# A minibinder for an archaeal 3'-phosphoesterase

The starting design is a helical minibinder of 78 residues, set against a 3'-phosphoesterase, or possibly one domain of it, from a Candidatus Aenigmatarchaeota archaeon. All structures and verdicts on binding here come from computed predictions of the interface, not from measurement.

Target sequence: MSLKAYAKKRDFSQTPEPAPELSAGFCAQIERTIQVPKDGRPLYMVHDHHARAHHHDLRLERDGVLSSWAIPKLIDPRQPYRRALAIQTEDHPLAYGYWEGAIPAGNYGAGESRIWDTGTVEFLDVQKNKLIFRLAGRKLQGTFVLILFRPEEKAWLFFKKKEEGPAPQGRTPTA

Starting design: MKNIIKLLKEVLKKFLKKEMSYEEAIDILKSALEEDGENEDAIKEAINILKVAEENGPDSEDGEARIEYFLEELEERE

Structure prediction before any mutation:
């Protein structure tokens, strides 16, 4: 599916005030029924979402909510360094990161949503237009990057950062 | 212009390989833009991506990622 077709269905890039993926009522229901673990480590997870278009939703816990990006071409763990287009959507309640099932008709994101991967995230660098973070998931592990690519479309690029040999170790202690 | 998408790909690849300077690349793309064409939006985007990459440091992983992703989009359009 092309970015334009996905964005048109989602109305991300051309509508300044897109409908939320989840209604306020549905969010409240999730928060009442799902218990968020209190272990304190920030959640990383990906929903496999069969809505109007099949896509992945990348969700990273930060400041008590899920920062969220829709990835129309799906994440391929066998090609982690390939840059995936990630369209930023509204923040979601943290409880939603532990939920899977059918989202009811009437919500913009109506359809089946299942957990594709889950684990923890550690943010290494947080800027307005760039995030560097470590994922400890079942499918995705290592250091990843989100960089803002097309601001008007809320389009970011998501990819795994390549590890170089001893270069970071070779700085201060090895000098 | 025979194939503007092919021109965009060649300019961007040479820029990534350091075989073409920012100024040279921009001059070529602006000339292509003046010739009008159905690819005006793609040419403008290429110019913007090069500008952003130059501002962020053209050797940075960020600049390379932006250009490489756009190249993949162009290859899908052919």
């Amino acid at each position: 599916m092309s970015l334009k077709a996905y964005a048109k269905k989602r109305d991300f890039s051309q509508t300044p005030e897109p409908a939320p993926e989840l209604s306020a009522g549905f969010c409240a229901q999730i928060e009442r029924t799902i218990q968020v673990p209190k272990d304190g480590r920030p959640l990383y997870m990906v929903h496999d979402h069969h809505a109007r278009a099949h896509h992945h939703d990348l969700r990273l816990e930060r400041d008590g909510v899920l920062s969220s990006w829709a990835i129309p071409k799906l994440i391929d763990p066998r090609q982690p360094y390939r840059r995936a287009l990630a369209i930023q959507t509204e923040d979601h309640p943290l409880a939603y990161g532990y939920w899977e099932g059918a989202i009811p008709a009437g919500n913009y994101g109506a359809g089946e949503s299942r957990i594709w991967d889950t684990g923890t995230v550690e943010f290494l660098d947080v800027q307005k237009n760039k995030l560097i973070f470590r994922l400890a998931g079942r499918k995705l592990q290592g250091t990843f990057v989100l960089i803002l690519f097309r601001p008007e479309e809320k389009a970011w690029l998501f990819f795994k950062k390549k590890e170089e040999g001893p270069a970071p170790q070779g700085r201060t202690p090895t000098a | 212009m025979k194939n503007i998408i092919k021109l965009l790909k060649e300019v961007l690849k040479k820029f990534l390989k350091k075989e073409m300077s920012y100024e040279e690349a921009i001059d070529i793309l602006k000339s292509a833009l003046e010739e009008d064409g159905e690819n005006e939006d793609a040419i403008k985007e290429a110019i913007n991506i090069l500008k952003v990459a130059e501002e962020n440091g053209p050797d940075s992983e960020d600049g390379e990622a932006r250009i490489e992703y756009f190249l993949e989009e162009l290859e899908e359009r052919e």

The binder lays its fourth helix across several target strands. Its Tyr69 rests among the target's Arg83, Leu85, Phe149 and Leu157, while its Ala65 lies against Arg83 and Phe159. Binder Arg66 covers target Ile147 and Phe149 and hydrogen-bonds to the backbone of Leu148. From the third helix, Ile49 also meets Phe149.

Salt bridges surround this largely nonpolar patch. Binder Glu45 and Glu73 pair with target Arg150, Glu61 with Lys161, Asp62 with Lys130, Glu68 with Arg83, Glu72 with Arg82, and Glu76 with Lys73. Each variant is made from the best design so far and compared with it, and all substitutions are in the binder.

1. Applied to the starting design, I49L/Y69F/E72D is predicted to be detrimental to binding. The substitutions rebranch the side chain beside target Phe149, remove the hydroxyl from the ring near Leu85, and shorten the acid that reaches Arg82. The variant cannot be placed reliably on the target, and the loss cannot be assigned to any one change.

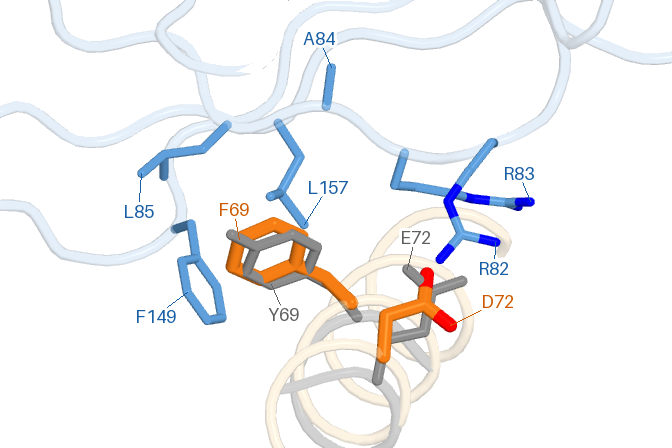
Y69F and E72D near target Arg82, Arg83, Leu85, Phe149 and Leu157, with old side chains gray, new ones orange and target residues blue. Throughout, dashed lines are the polar contacts of just the one model drawn; some don't hold up in repeat predictions, and the text doesn't count them.

2. The model says E61K/R66P/E72A weakens the interface. Lysine puts a positive charge opposite target Lys161, and alanine cannot pair with Arg82. Proline gives up the arginine's reach to Ile147, Leu148 and Phe149 and tends to disrupt helices. Any of these could contribute, but no dependable complex emerges.

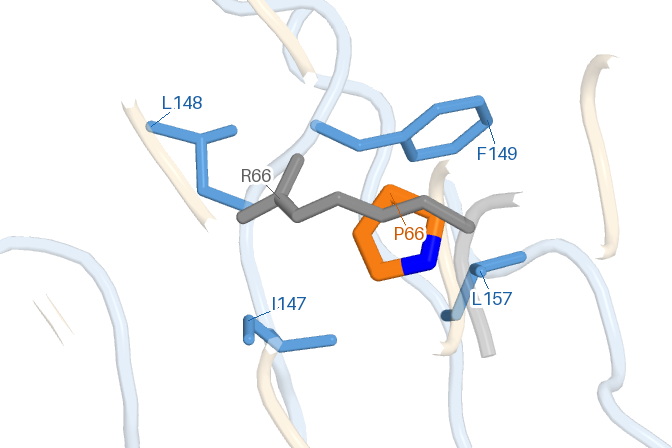
R66P beside target Ile147, Leu148, Phe149 and Leu157.

3. In the A65L variant, the predicted interaction is greatly weakened. The alanine's methyl group sits directly against target Arg83 and Phe159, and with leucine the binder's placement becomes uncertain. The helix probably approaches too closely here to admit a larger side chain.

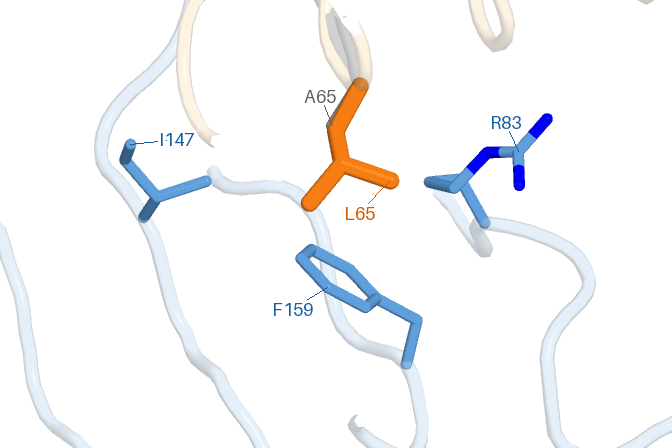
A65L with target Arg83, Ile147 and Phe159.

4. Following D62E/I67V/Y69T, the complex is predicted to be less stable. Glutamate lengthens the acid facing target Lys130, valine trims a residue with no lasting target contact, and threonine replaces the central ring. Losing the ring is a plausible cause, though the changes are not separated and the new contacts are uncertain.

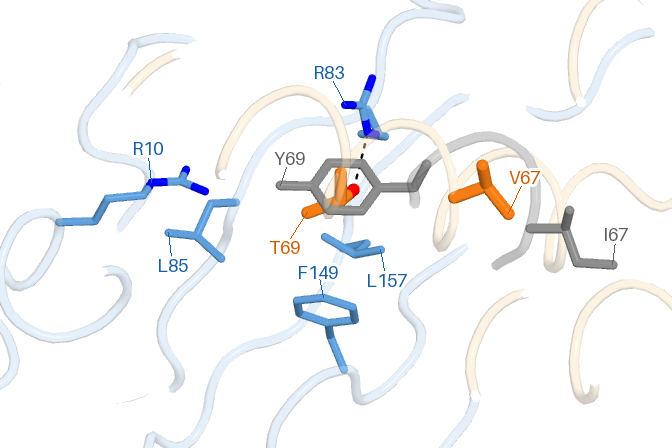
Y69T and I67V with target Arg83, Leu85, Phe149 and Leu157.

5. Applied alone, Y69F is predicted to be highly beneficial for binding. Phenylalanine keeps the tyrosine's neighbors, target Arg83, Leu85, Phe149 and Leu157, and binder Glu72 loses its salt bridge to Arg82, so the contacts do not explain the gain. A likely reason is that this greasy site poorly compensates a hydroxyl for leaving water. The result also points to I49L, E72D or both as the liability in variant 1. Y69F is carried forward.

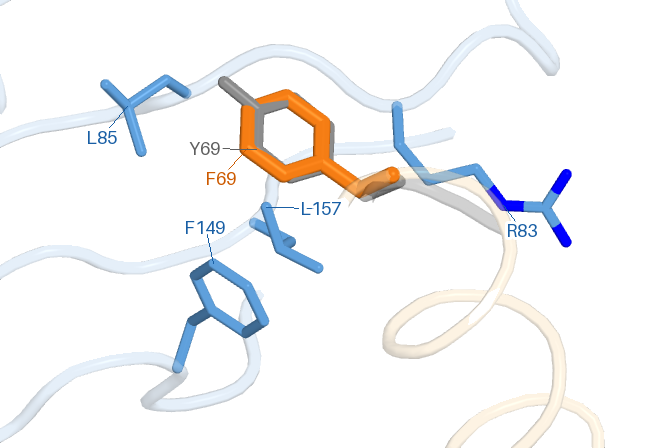
Y69F among target Arg83, Leu85, Phe149 and Leu157.

6. The model says F69T severely weakens the interface. Threonine is small and polar, and is unlikely to span the surface from target Leu85 to Leu157 as the ring does. No reliable binding arrangement remains, which suggests that the ring is an anchor.

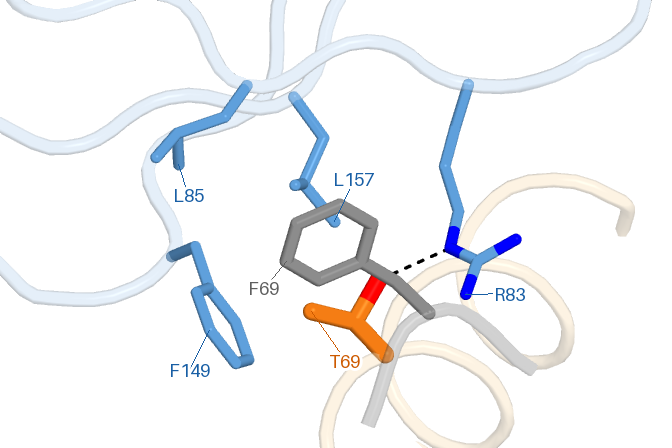
F69T among target Arg83, Leu85, Phe149 and Leu157.

7. In the R66Y/F69I/F70Y variant, the modelled interaction is much weaker. Tyrosine replaces the arginine bonded to the backbone of target Leu148, isoleucine replaces the flat central ring, and a hydroxyl is added to Phe70, which only grazes target Arg150. Keeping position 69 nonpolar is not enough in this combination, whose position on the target is unresolved.

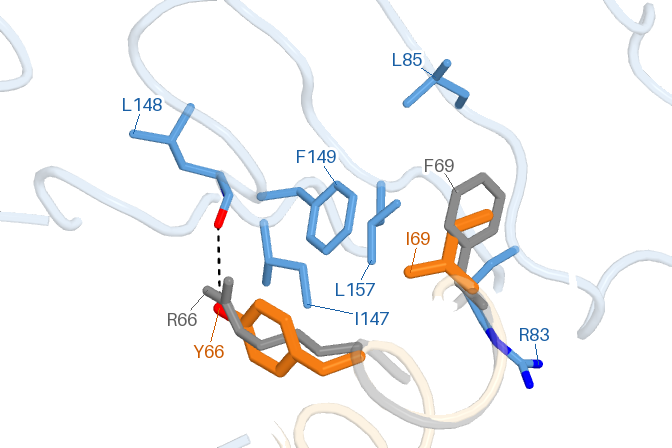
F69I and R66Y with target Arg83, Leu85, Ile147, Leu148 and Phe149.

8. Following E45D/R66L/F69T/F70L, the complex is predicted to be far less stable, with no trustworthy geometry. Aspartate shortens the reach to target Arg150, Leu66 cannot donate a side-chain hydrogen bond, and both neighboring binder rings are removed. F69T is very damaging by itself, so little can be learned about the other three.

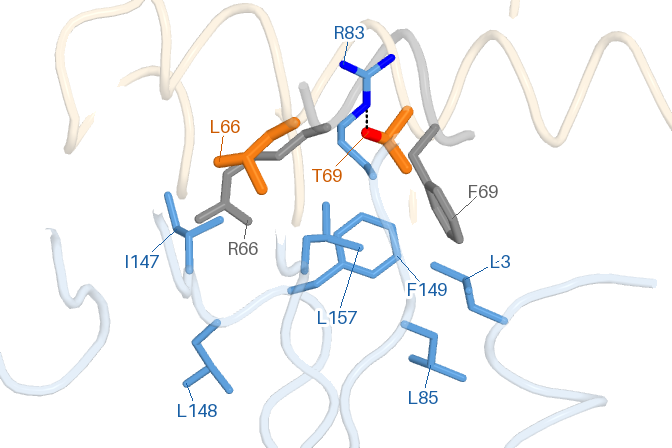
F69T and R66L with target Leu85, Ile147, Leu148, Phe149 and Leu157.

9. Applied to this binder, E45Y is predicted to be strongly detrimental. The glutamate forms a salt bridge with target Arg150, which a neutral tyrosine cannot reproduce, and the variant finds no convincing fit. Lost charge, added bulk or both may be responsible.

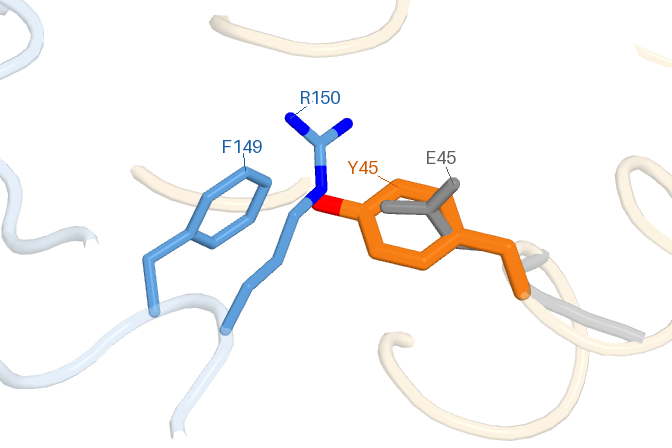
E45Y near target Phe149 and Arg150, with the variant laid onto the earlier design's pose.

10. The model says I49V/E61N/A65F/E76D greatly weakens the interface. Valine offers less surface to target Phe149, and aspartate has less reach toward Lys73. Asparagine removes the charge of Glu61, which pairs with target Lys161 and now also bonds to the backbone of Lys162. A ring at position 65 would fit the crowding suspected for A65L, but the placement is too doubtful to check this.

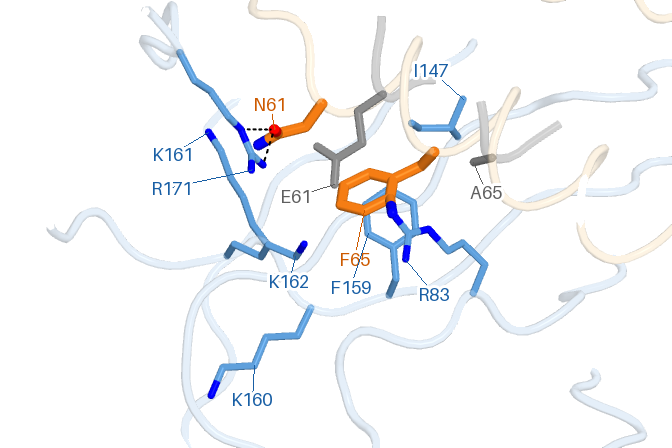
E61N and A65F with target Arg83, Phe159, Lys161 and Lys162.

11. In the E10K/A42I/E61D/R66L variant, the predicted interaction is sharply weakened, and the binder shifts on the target. The shorter Asp61 loses the glutamate's hold on target Phe159, Lys161 and Lys162. Leu66 meets Phe149 and Leu157 but gives up Ile147 and the Leu148 hydrogen bond. Positions 10 and 42 make no lasting contact before or after.

New links from binder Asn48 to the backbone of target Phe149, Asn56 to Lys130, and Asp62 to Val145 do not make up the difference. The long polar side chains at 61 and 66 may help hold the helix in register.

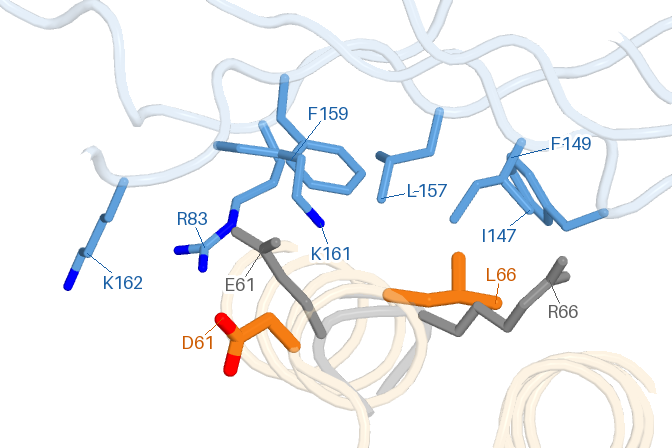
R66L and E61D with target Ile147, Phe149, Leu157, Phe159, Lys161 and Lys162.

12. Following I49V, the complex is predicted to be much less stable. Isoleucine presses against target Phe149, whereas valine, one carbon smaller, only brushes it. Close filling of the space beside this ring appears to matter greatly.

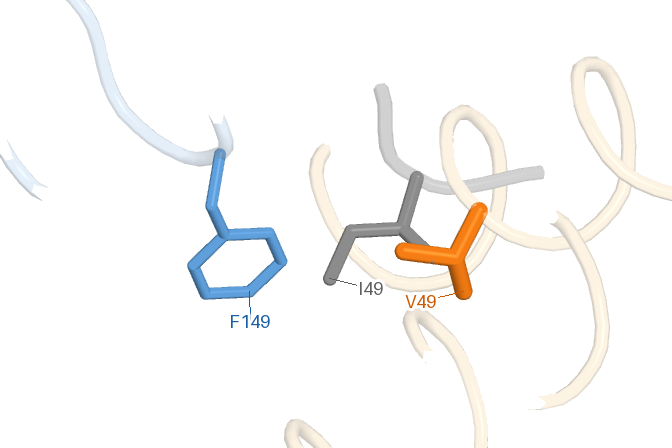
I49V beside target Phe149.

13. Applied to this binder, E45Q/D62E/A65D/F70W is predicted to be very detrimental. Glutamine neutralizes the partner of target Arg150, aspartate brings charge into the tight spot against Phe159, and positions 62 and 70 both grow. The first two of these effects are reasonable suspects, but neither is isolated and no credible complex is obtained.

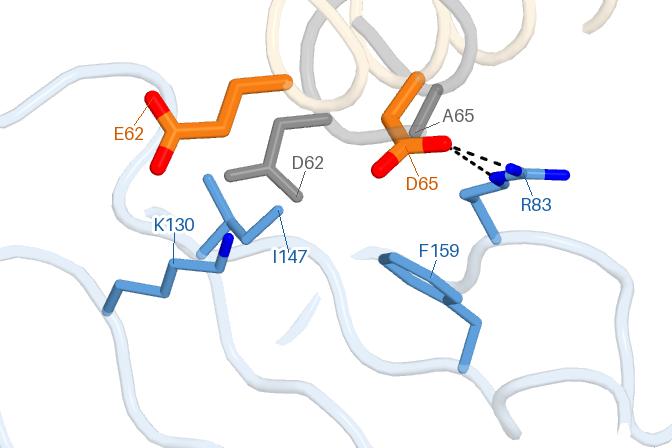
A65D and D62E with target Arg83, Lys130, Ile147 and Phe159.

14. The model says S31K/D41F/R77L strengthens the interface. None of the original residues holds a lasting target contact, and Lys31 makes none either. Phe41, however, settles against Tyr6, Ala7 and Arg10 in the target's N-terminal helix, and Leu77 meets target Met1 and Tyr6. Binder Ile4, Ile5 and Asn39 also gain contact with target Leu3. Replacing charged side chains with nonpolar ones seems to create a second patch of buried surface, although their individual shares are unknown. All three substitutions are kept.

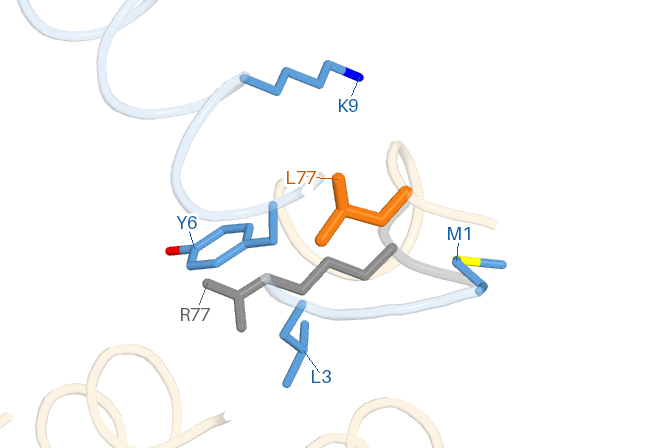
R77L with target Met1, Leu3, Tyr6 and Lys9.

15. In the A65L/R66H/F69Y/E73L variant, the computed interaction is greatly weakened and the binder has no well-defined position. Leu65 and Tyr69 each bring back a side chain that fared much worse in a single substitution. Histidine also shortens the reach toward target Leu148, and Leu73 cannot pair with Arg150. The second patch does not rescue this combination.

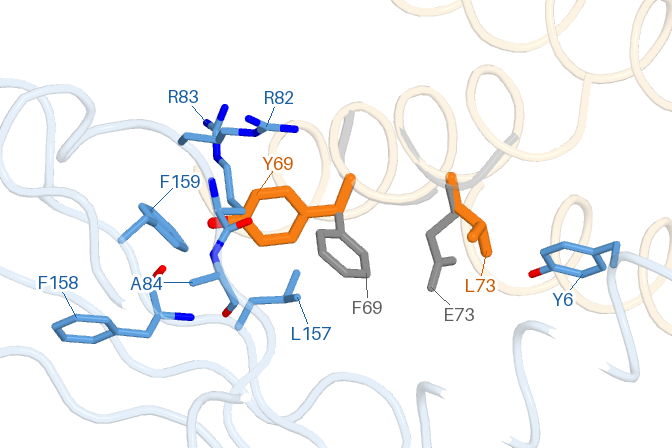
F69Y and E73L with target Tyr6, Arg82, Arg83, Leu157 and Phe159, the variant laid onto the earlier design's pose.

16. Following G37K/A42I/N56E/D62E, the complex is predicted to be more stable. Asp62 by now contacts only target Ile147, while the longer Glu62 keeps that contact and forms salt bridges with Lys130 and Lys161. Ile42 retains the alanine's contact with target Leu3 and adds Tyr6. Positions 37 and 56 have no lasting partner before or after.

Elsewhere, binder Glu45 gains a hydrogen bond to target Tyr6, Glu72 pairs with Arg83, and Glu76 bonds backbone to backbone with Met1. Binder Ile4 slips from Leu3, and Glu61 from Phe159. Added reach at 42 and 62 may explain the gain, though neither is tested alone and both appear in earlier, weaker combinations. All four substitutions are carried forward.

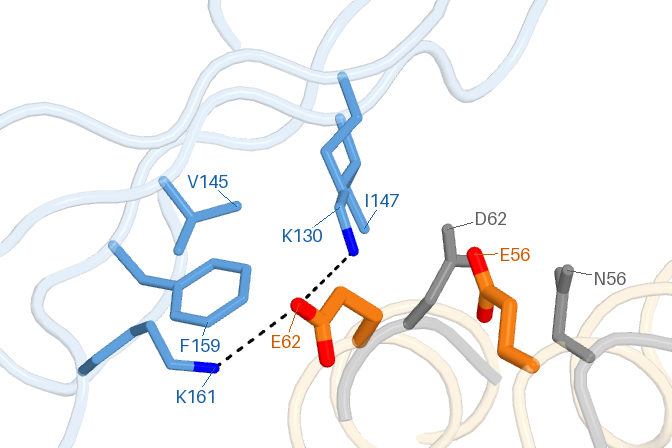
D62E and N56E with target Lys130, Val145, Ile147, Phe159 and Lys161.

17. Applied to this binder, I4V/I5V/F41M is predicted to be about neutral for binding. Val4 grazes target Leu3 as the isoleucine does, Val5 stays against it, and Met41 covers the same Tyr6, Ala7 and Arg10 as phenylalanine. This patch seems tolerant of modest changes in nonpolar shape. The best design so far stays unchanged.

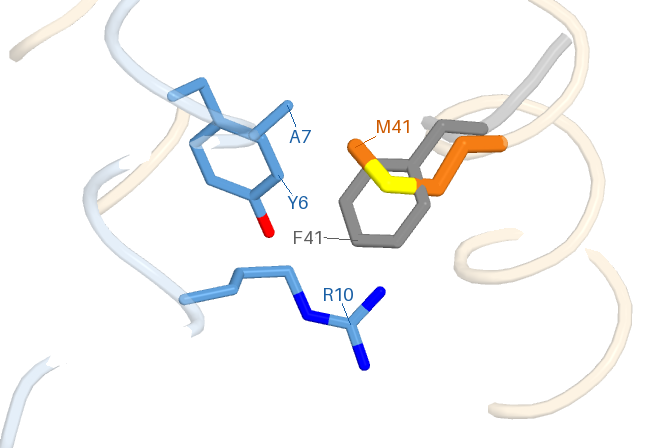
F41M against target Tyr6, Ala7 and Arg10.

The best design overall is variant 16, which carries S31K/G37K/D41F/A42I/N56E/D62E/Y69F/R77L. Its interface is modelled with confidence, and its predicted binding is far better than that of the starting design.

Final design: MKNIIKLLKEVLKKFLKKEMSYEEAIDILKKALEEDKENEFIIKEAINILKVAEEEGPDSEEGEARIEFFLEELEELE

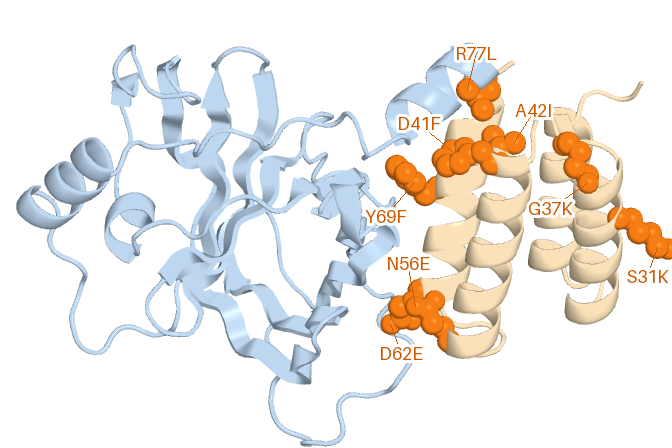
The final complex, with the target pale blue, the binder pale orange and side chains that differ from the start as orange spheres.

Against this target, the predictions favor a closely fitted nonpolar center. That means phenylalanine at binder position 69 among target Arg83, Leu85, Phe149 and Leu157, isoleucine at 49 against Phe149, and a small alanine at 65 against Phe159. Arginine at 66 reaches the backbone of target Leu148, though it is never varied alone.

Around the center, the favored design meets the target's lysines and arginines with glutamates at 45, 61, 62, 68, 72, 73 and 76, with the most direct support at 45. Nonpolar side chains at 5, 41, 42 and 77 extend the interface to the target's N-terminal residues, and 41 appears to accept either phenylalanine or methionine. The changes the predictions most clearly disfavor are tyrosine or threonine at 69, added bulk at 65, a smaller side chain at 49, and an uncharged ring at 45.